The target is an ACB domain-containing protein from the fungus Diversispora, and the binder is a minibinder.

Target sequence: MAQDLFKQAGDNFTALVSSANVSNEDQLKAYGWYKQATVGDASSTRPTGLFSKETAKWDAWFERKGKSQDEAKQEYINWVNELRVKYA

Starting binder sequence: SRVLTEEEKEQQKKEEEEDEKKQKKLEKEGDELEAELTSLIKELISALKSGSSEETIRTIIEKIIEVLKRIKEGKKKVKEHNNEAYARKAKYNQ

Predicted complex (target, then binder):
């Protein structure tokens, strides 16, 4: 069914990042919701490397721990839509 | 993305190398802060187990608070660096 708004949001985010200067903070928030939506809760083991990119991504994902995958899909869709307006 | 000239490819590569160098420097600073924090926490635990004075415990806690402030400032530097690095990369996608 071509009504998968979550898949469409993913395609829109990829296009946006390719064409606009989306801040790292905005991208990390999108990453966090995406991982919560597709995988569920982040592991309880934080990566080593206090300022590494891996730790920043894990932190963004872990911040959303406890949100259901359906809630996370909706939040991802909402965030990507906000980003499309912000970077229009 | 667009086709880049050879001059643009050379400049892009140089900028990416400089951004990577800055990222690794920040990561090293973070590793040092993390090690310092870990050492202070171990020192605090040891002091508590040995019944150290309130003054000794307070001094260790003050050092931990200072390291946490430095971590907060370091996170700000990383955020600023990542935003700047992304902006430099984005100009080659226009």
């Amino acid at each position: 069914m071509a009504q998968d708004l979550f898949k469409q949001a993913g395609d829109n985010f990829t296009a946006l990042v390719s064409s606009a200067n989306v801040s790292n903070e905005d991208q990390l928030k999108a990453y966090g919701w995406y991982k919560q939506a597709t995988v569920g809760d982040a592991s309880s083991t934080r990566p080593t490397g206090l300022f590494s990119k891996e730790t920043a991504k894990w932190d963004a994902w872990f911040e959303r721990k406890g949100k259901s995958q359906d809630e996370a899909k909706q939040e991802y869709i909402n965030w990507v839509n906000e980003l499309r307006v912000k970077y229009a | 993305s667009r086709v880049l000239t050879e001059e643009e490819k050379e400049q892009q590569k140089k900028e990416e190398e400089e951004d990577e160098k800055k990222q690794k420097k920040l990561e090293k600073e973070g590793d040092e802060l993390e090690a310092e924090l870990t050492s202070l926490i171990k020192e605090l635990i040891s002091a508590l187990k040995s019944g150290s004075s309130e003054e000794t415990i307070r001094t260790i806690i003050e050092k931990i608070i200072e390291v946490l402030k430095r971590i907060k400032e370091g996170k700000k530097k990383v955020k600023e660096h990542n935003n700047e690095a992304y902006a430099r990369k984005a100009k080659y996608n226009q």

The structures and the binding effects described here were all computed; none was measured in a laboratory.

Trial 1 made one change in the binder's second helix, Lys75→Glu. Regarding the target, the Lys75→Glu variant was predicted to be about as good a binder as the starting design, which was the first running best. Lys75 had packed against the target's loop residue Phe51 and sat close to the target's Arg46, a residue of like charge. Glu75 kept the packing on Phe51 and removed the like-charge pairing. The preserved packing may be why so little changed, although relief from the repulsion might have been expected to help. The change was not carried forward.

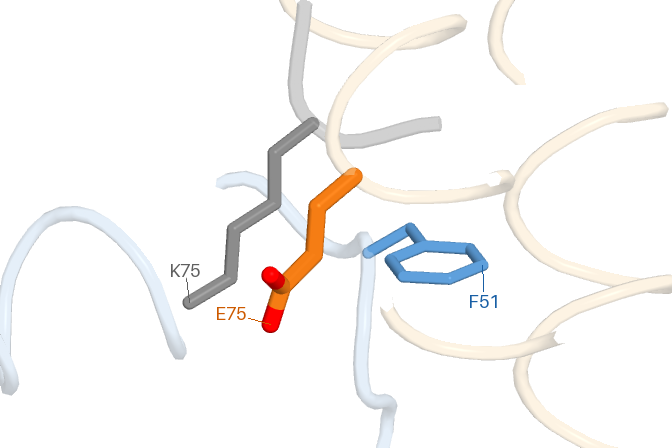
Close-up of Lys75→Glu with the target's Phe51; the old side chain is gray, the new one orange and the target blue. Dashes in these pictures mark polar contacts in a single prediction; the description keeps to bonds found in a majority of the models.

Trial 2 combined Gln23→Ile in the first helix with Asn82→Phe in the second. With both in place, binding to the target was predicted to be weaker than for the running best. Gln23 had packed on the target's Lys53, and Asn82 on the target's Asn24. The variant could not be modelled reliably against the target, so its new contacts are unknown. Both changes put a hydrophobic side chain where a polar one had faced a polar or charged residue, which probably suited the site less well, but the two effects cannot be separated. The starting design remained the running best.

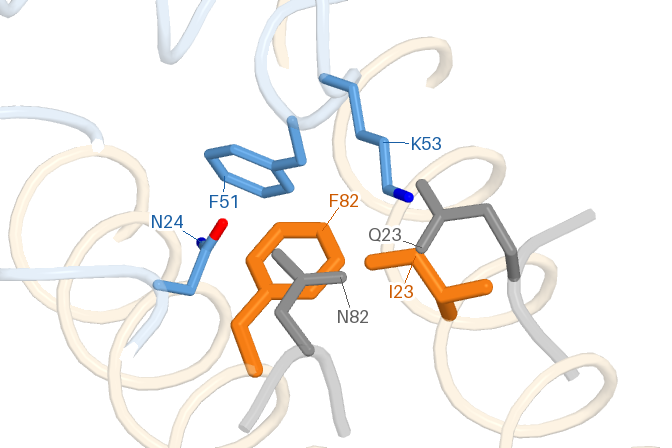
Close-up of Gln23→Ile and Asn82→Phe with the target's Asn24, Phe51 and Lys53.

Trial 3 changed Ile71→Val in the second helix. It is binding to the target that was assessed for the Ile71→Val variant, and the variant was predicted to bind about as strongly as the running best. Ile71 had packed on the target's Leu50; Val71 did the same and also reached Phe51. Both side chains are hydrophobic and differ little in size, which probably explains the near-equal result. Ile71 was retained.

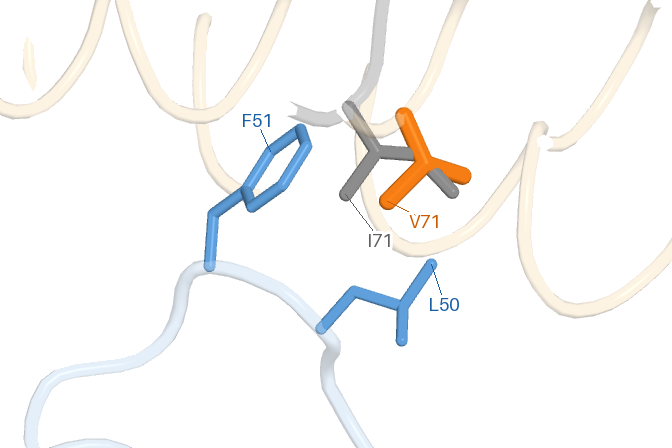
Close-up of Ile71→Val with the target's Leu50 and Phe51.

Trial 4 changed Ala87→Gln, near the end of the second helix. Regarding the target, the Ala87→Gln variant was predicted to be about as good a binder as the running best. Ala87 had made no lasting contact with the target, and Gln87 came only within loose reach of the target's Asn21. So slight a contact probably had little to contribute. The running best was again unchanged.

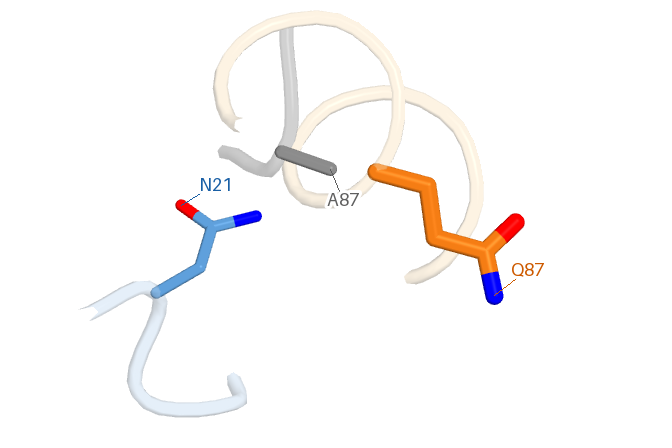
Close-up of Ala87→Gln with the target's Asn21.

Trial 5 brought together Gln23→Lys and Leu26→Lys in the first helix and Lys79→Phe in the second. With these three changes in place, binding to the target was predicted to be far weaker than for the running best. Gln23 had packed on the target's Lys53, Leu26 had lain at the edge of Phe51, and Lys79 had formed a salt bridge with the target's Glu25. No dependable model of the variant's interface was obtained. The changes set a positive charge near Lys53 and removed the one opposite Glu25, both plausibly harmful, though the trial does not show which change mattered most. None was kept.

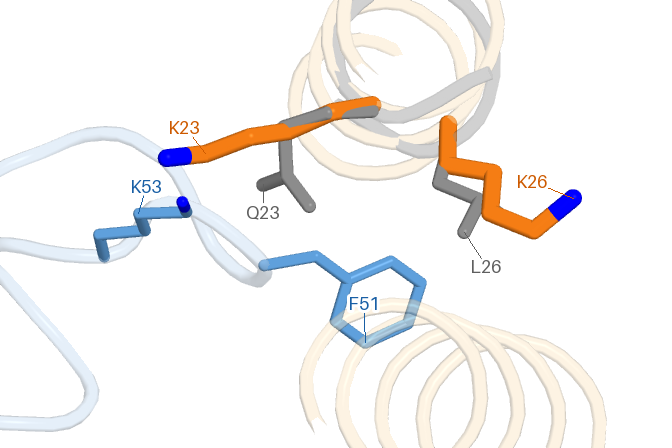
Close-up of Gln23→Lys and Leu26→Lys, with the variant laid onto the earlier design's pose, and the target's Phe51 and Lys53.

Trial 6 made a different change at the same second-helix position, Lys79→Asn. It is binding to the target that was assessed for the Lys79→Asn variant, and the variant was predicted to bind far more strongly than the running best. The salt bridge from Lys79 to the target's Glu25 was lost, and Asn79 instead hydrogen-bonded to the target's Asn24. Nearby, the binder's Asn83 came to pack on the target's Ser23, while Tyr86 left Asn21 and Val22 to pack on and hydrogen-bond to Asn24. A shorter, uncharged polar side chain seems to suit this polar patch better than a long charged one. The Lys79→Asn variant became the running best.

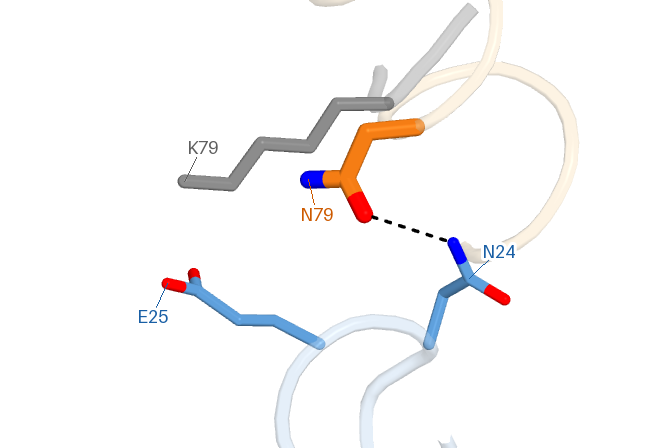
Close-up of Lys79→Asn with the target's Asn24 and Glu25.

Trial 7 made three changes in the second helix: Lys77→Arg, Asn82→Gln and Asn83→Thr. Regarding the target, this triple variant was predicted to be a better binder than the running best. Residue 77 made no steady contact with the target as either lysine or arginine. Gln82 packed on the target's Asn24 as Asn82 had, and Thr83, like Asn83, packed on Ser23 and hydrogen-bonded to the backbone of Asn24. The only listed difference was a loss, that of Tyr86 packing on Ser23. The contacts therefore do not explain the gain, and it cannot be assigned to any one change. All three were carried forward.

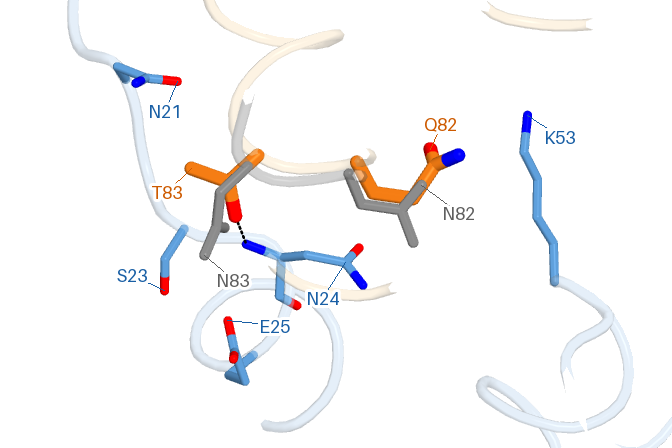
Close-up of Asn82→Gln and Asn83→Thr with the target's Asn21, Ser23, Asn24, Glu25 and Lys53.

Trial 8 paired Glu34→Leu in the first helix with Gly74→Val in the second. With both in place, binding to the target was predicted to be far weaker than for the running best. Leu34 packed on the target's Leu50 just as Glu34 had, whereas Val74 packed on Phe51, which Gly74 had only skirted. Around them, the binder's Glu27 and Ile71 gained contact with Phe51 and Gln82 gained contact with Lys53, but Leu33 lost Phe51 and Ile71 lost Leu50. The added bulk at position 74 may have displaced these hydrophobic neighbors, although the effect of Leu34 was not isolated. The running best stood.

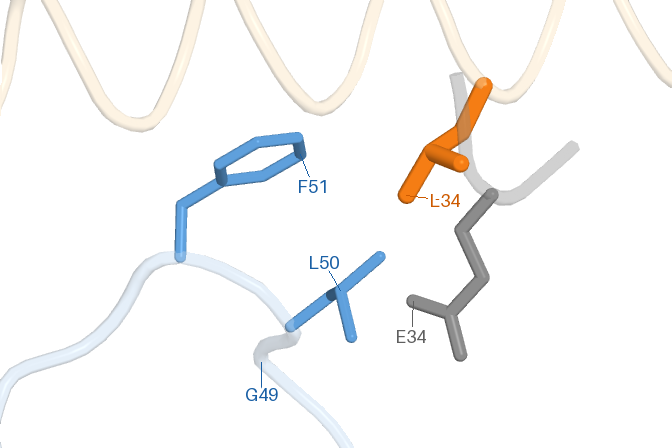
Close-up of Glu34→Leu with the target's Gly49, Leu50 and Phe51.

Trial 9 joined Leu33→Arg in the first helix to Ala87→Met in the second. It is binding to the target that was assessed for this double variant, and the variant was predicted to bind far less strongly than the running best. Leu33 had packed on the target's Phe51, and the backbone of Ala87 had hydrogen-bonded to Asn21. The model of the variant was too uncertain to show what replaced these contacts. Exchanging a hydrophobic partner of Phe51 for a charged arginine is a likely cause, but the larger Met87 may have contributed. Neither change was kept.

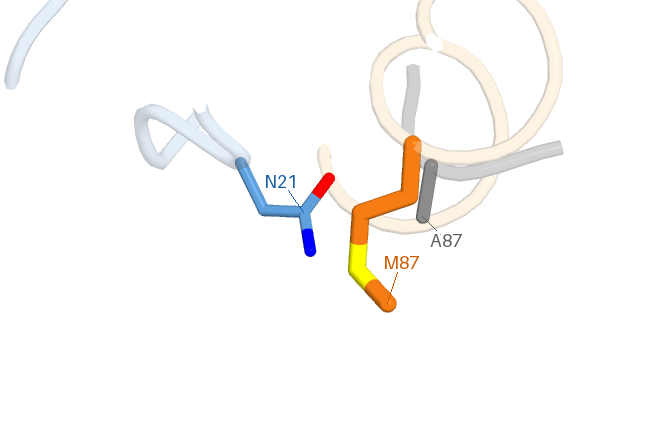
Close-up of Ala87→Met with the target's Asn21.

Trial 10 combined two second-helix changes, Lys75→Leu and Tyr86→Ser. Regarding the target, the double variant was predicted to be a better binder than the running best. Leu75 still packed on Phe51, now without a positive charge near the target's Arg46. Tyr86 had packed on Asn24 and Gln27 and hydrogen-bonded to Asn24; the much smaller Ser86 kept only a hydrogen bond, to Gln27. Elsewhere, Gln82 gained packing on Lys53 and Asn93 on Ser18, while Asn79 lost a hydrogen bond to Glu25. A hydrophobic side chain at position 75 is a natural match for Phe51, but the trial does not divide the credit between the two changes. Both were carried forward.

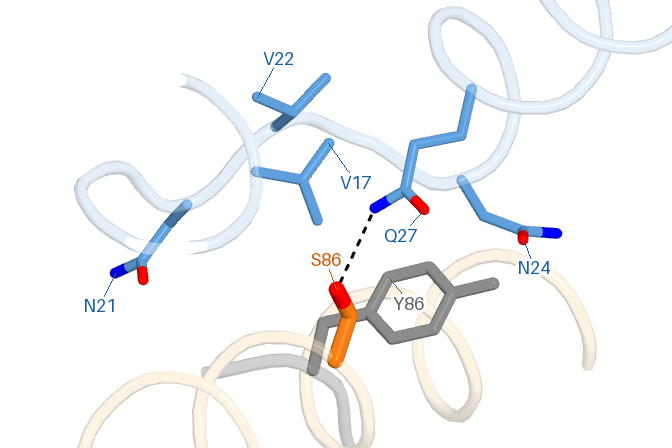
Close-up of Tyr86→Ser with the target's Val17, Asn21, Val22, Asn24 and Gln27.

Trial 11 changed Glu10→Lys in the first helix. With Glu10→Lys in place, binding to the target was predicted to be about the same as for the running best. Neither side chain made a steady contact with the target, so even a reversal of charge probably had little to act on. Glu10 was retained.

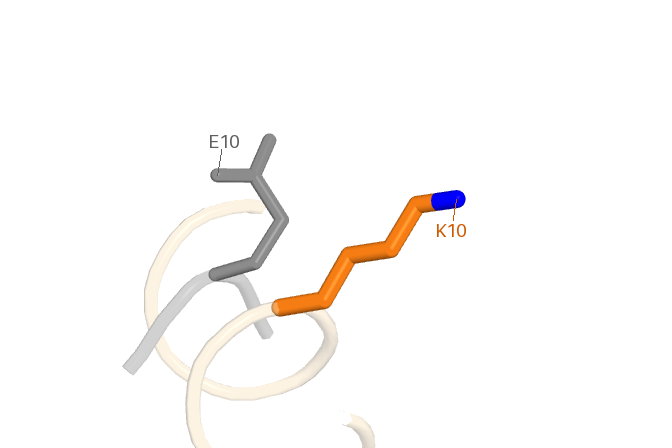
Close-up of Glu10→Lys, with no target residue close enough to be drawn.

Trial 12 changed Leu26→Phe in the first helix. It is binding to the target that was assessed for the Leu26→Phe variant, and the variant was predicted to bind about as strongly as the running best. Both Leu26 and Phe26 made only marginal contact with the target's Phe51. The larger aromatic ring gained no firmer hold, which fits the unchanged result. The running best was not replaced.

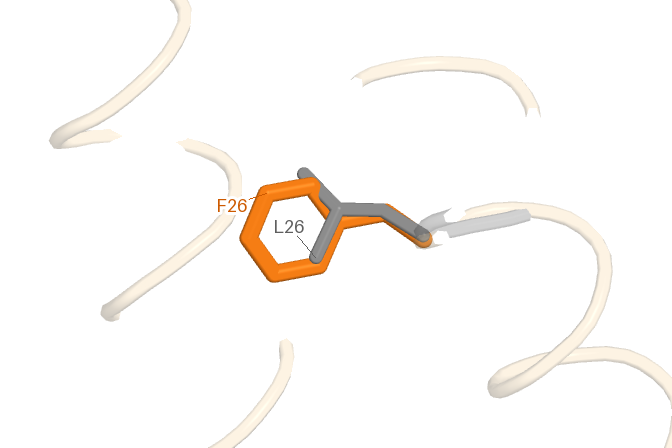
Close-up of Leu26→Phe, with no target residue close enough to be drawn.

Trial 13 made three second-helix changes: Val78→Ser, Ser86→Leu and Ala90→Ile. Regarding the target, this variant was predicted to be a far worse binder than the running best. Ser78 still packed on Phe51 and added a hydrogen bond to its backbone. Leu86 packed on Asn24 but gave up the hydrogen bond from Ser86 to Gln27. Ile90 packed on Ser18 and Asn21, where Ala90 had lightly touched Val17 and Ser18. Asn79 regained its hydrogen bond to Glu25, and Asn93 lost Ser18. Hydrophobic bulk against polar residues may have cost more than the new contacts returned, but the three effects remain entangled. None of the changes was kept.

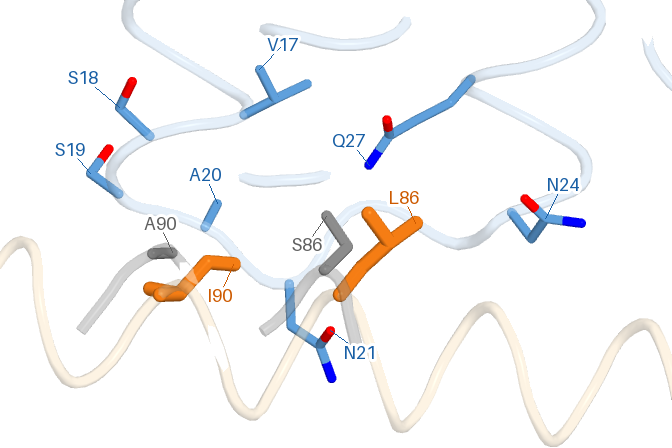
Close-up of Ser86→Leu and Ala90→Ile with the target's Val17, Ser18, Ser19, Ala20, Asn21, Asn24 and Gln27.

Trial 14 changed Glu80→Ile in the second helix. With Glu80→Ile in place, binding to the target was predicted to be about the same as for the running best. Neither residue made a steady contact with the target, which probably accounts for the result. The binder's Asn79 did regain a hydrogen bond to Glu25, without any evident benefit. Glu80 was retained.

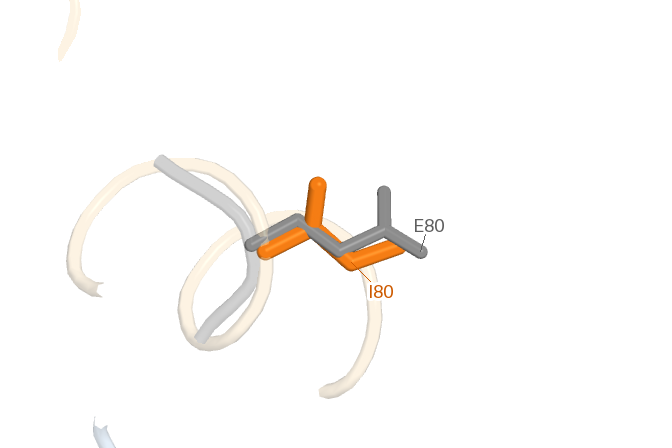
Close-up of Glu80→Ile, with no target residue close enough to be drawn.

Trial 15 changed Gly30→Asn in the first helix. It is binding to the target that was assessed for the Gly30→Asn variant, and the variant was predicted to bind far less strongly than the running best. Gly30 had lain lightly against the target's Leu50 and Phe51, and no reliable arrangement was found for Asn30. There may be no room for a side chain here, or a polar one may be unwelcome beside these hydrophobic residues. Gly30 was retained.

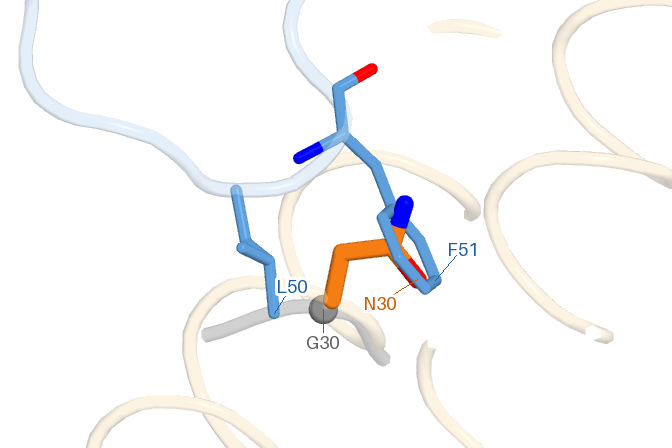
Close-up of Gly30→Asn, with the variant laid onto the earlier design's pose, and the target's Leu50 and Phe51.

Trial 16 combined Asp31→Leu in the first helix with Gly74→Leu and Ala90→Gly in the second. Regarding the target, the triple variant was predicted to be a far worse binder than the running best. All three original residues had made only light contacts: Asp31 with Gly49 and Leu50, Gly74 with Phe51, and Ala90 with Val17 and Ser18. The variant's interface could not be modelled with confidence. Bulk at position 74 is again a possible cause, but glycine's flexibility at position 90 or the loss of Asp31's charge could also have mattered. The changes were set aside.

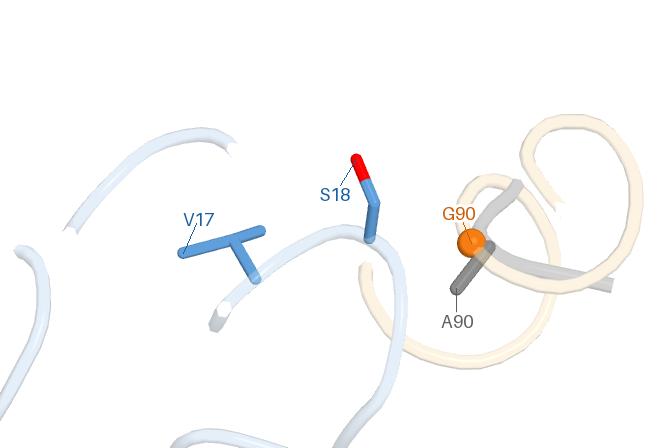
Close-up of Ala90→Gly with the target's Val17 and Ser18.

The overall best was therefore the variant from trial 10, which carried Lys75→Leu, Lys77→Arg, Lys79→Asn, Asn82→Gln, Asn83→Thr and Tyr86→Ser. It was predicted to bind far more strongly than the starting design.

Final binder sequence: SRVLTEEEKEQQKKEEEEDEKKQKKLEKEGDELEAELTSLIKELISALKSGSSEETIRTIIEKIIEVLKRIKEGLKRVNEHQTEASARKAKYNQ

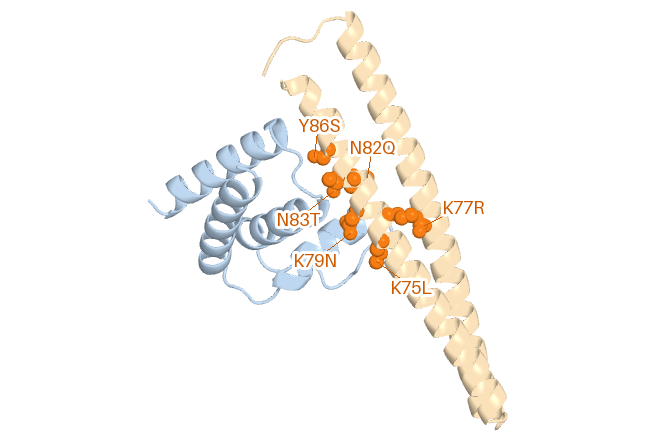
The whole final complex, with the target pale blue, the binder pale orange and the side chains that differ from the start shown as orange spheres.

For this target, the predictions favor a binder with two kinds of surface. Against the loop residues Leu50 and Phe51, they favor hydrophobic side chains at binder positions 33, 71, 75 and 78. Isoleucine and valine served about equally at 71, and leucine at 75 belonged to an improved pair, whereas arginine at 33 and serine at 78 appeared only in losing combinations. Glycine is favored at position 30, and probably at 74, where both larger replacements came in losing combinations.

Against the polar stretch from Ser23 to Gln27, the predictions favor modest, uncharged polar side chains. Asparagine at 79 has the clearest support, since it was tested alone; glutamine at 82, threonine at 83 and serine at 86 arrived in improved groups and are less certain individually. Near Lys53, the final model has Glu20 in a salt bridge and Gln23 packed alongside, so an acidic or neutral polar residue seems suitable, while added positive charge looks risky. Position 87 tolerated glutamine in the starting design, but methionine there was tried only beside a damaging partner or as a possible cause of damage itself. Changes at positions 10 and 80, away from the target, had little predicted effect. The main things to avoid are charge facing Phe51, hydrophobic bulk facing the polar stretch, and side chains added where glycine lies close to the loop.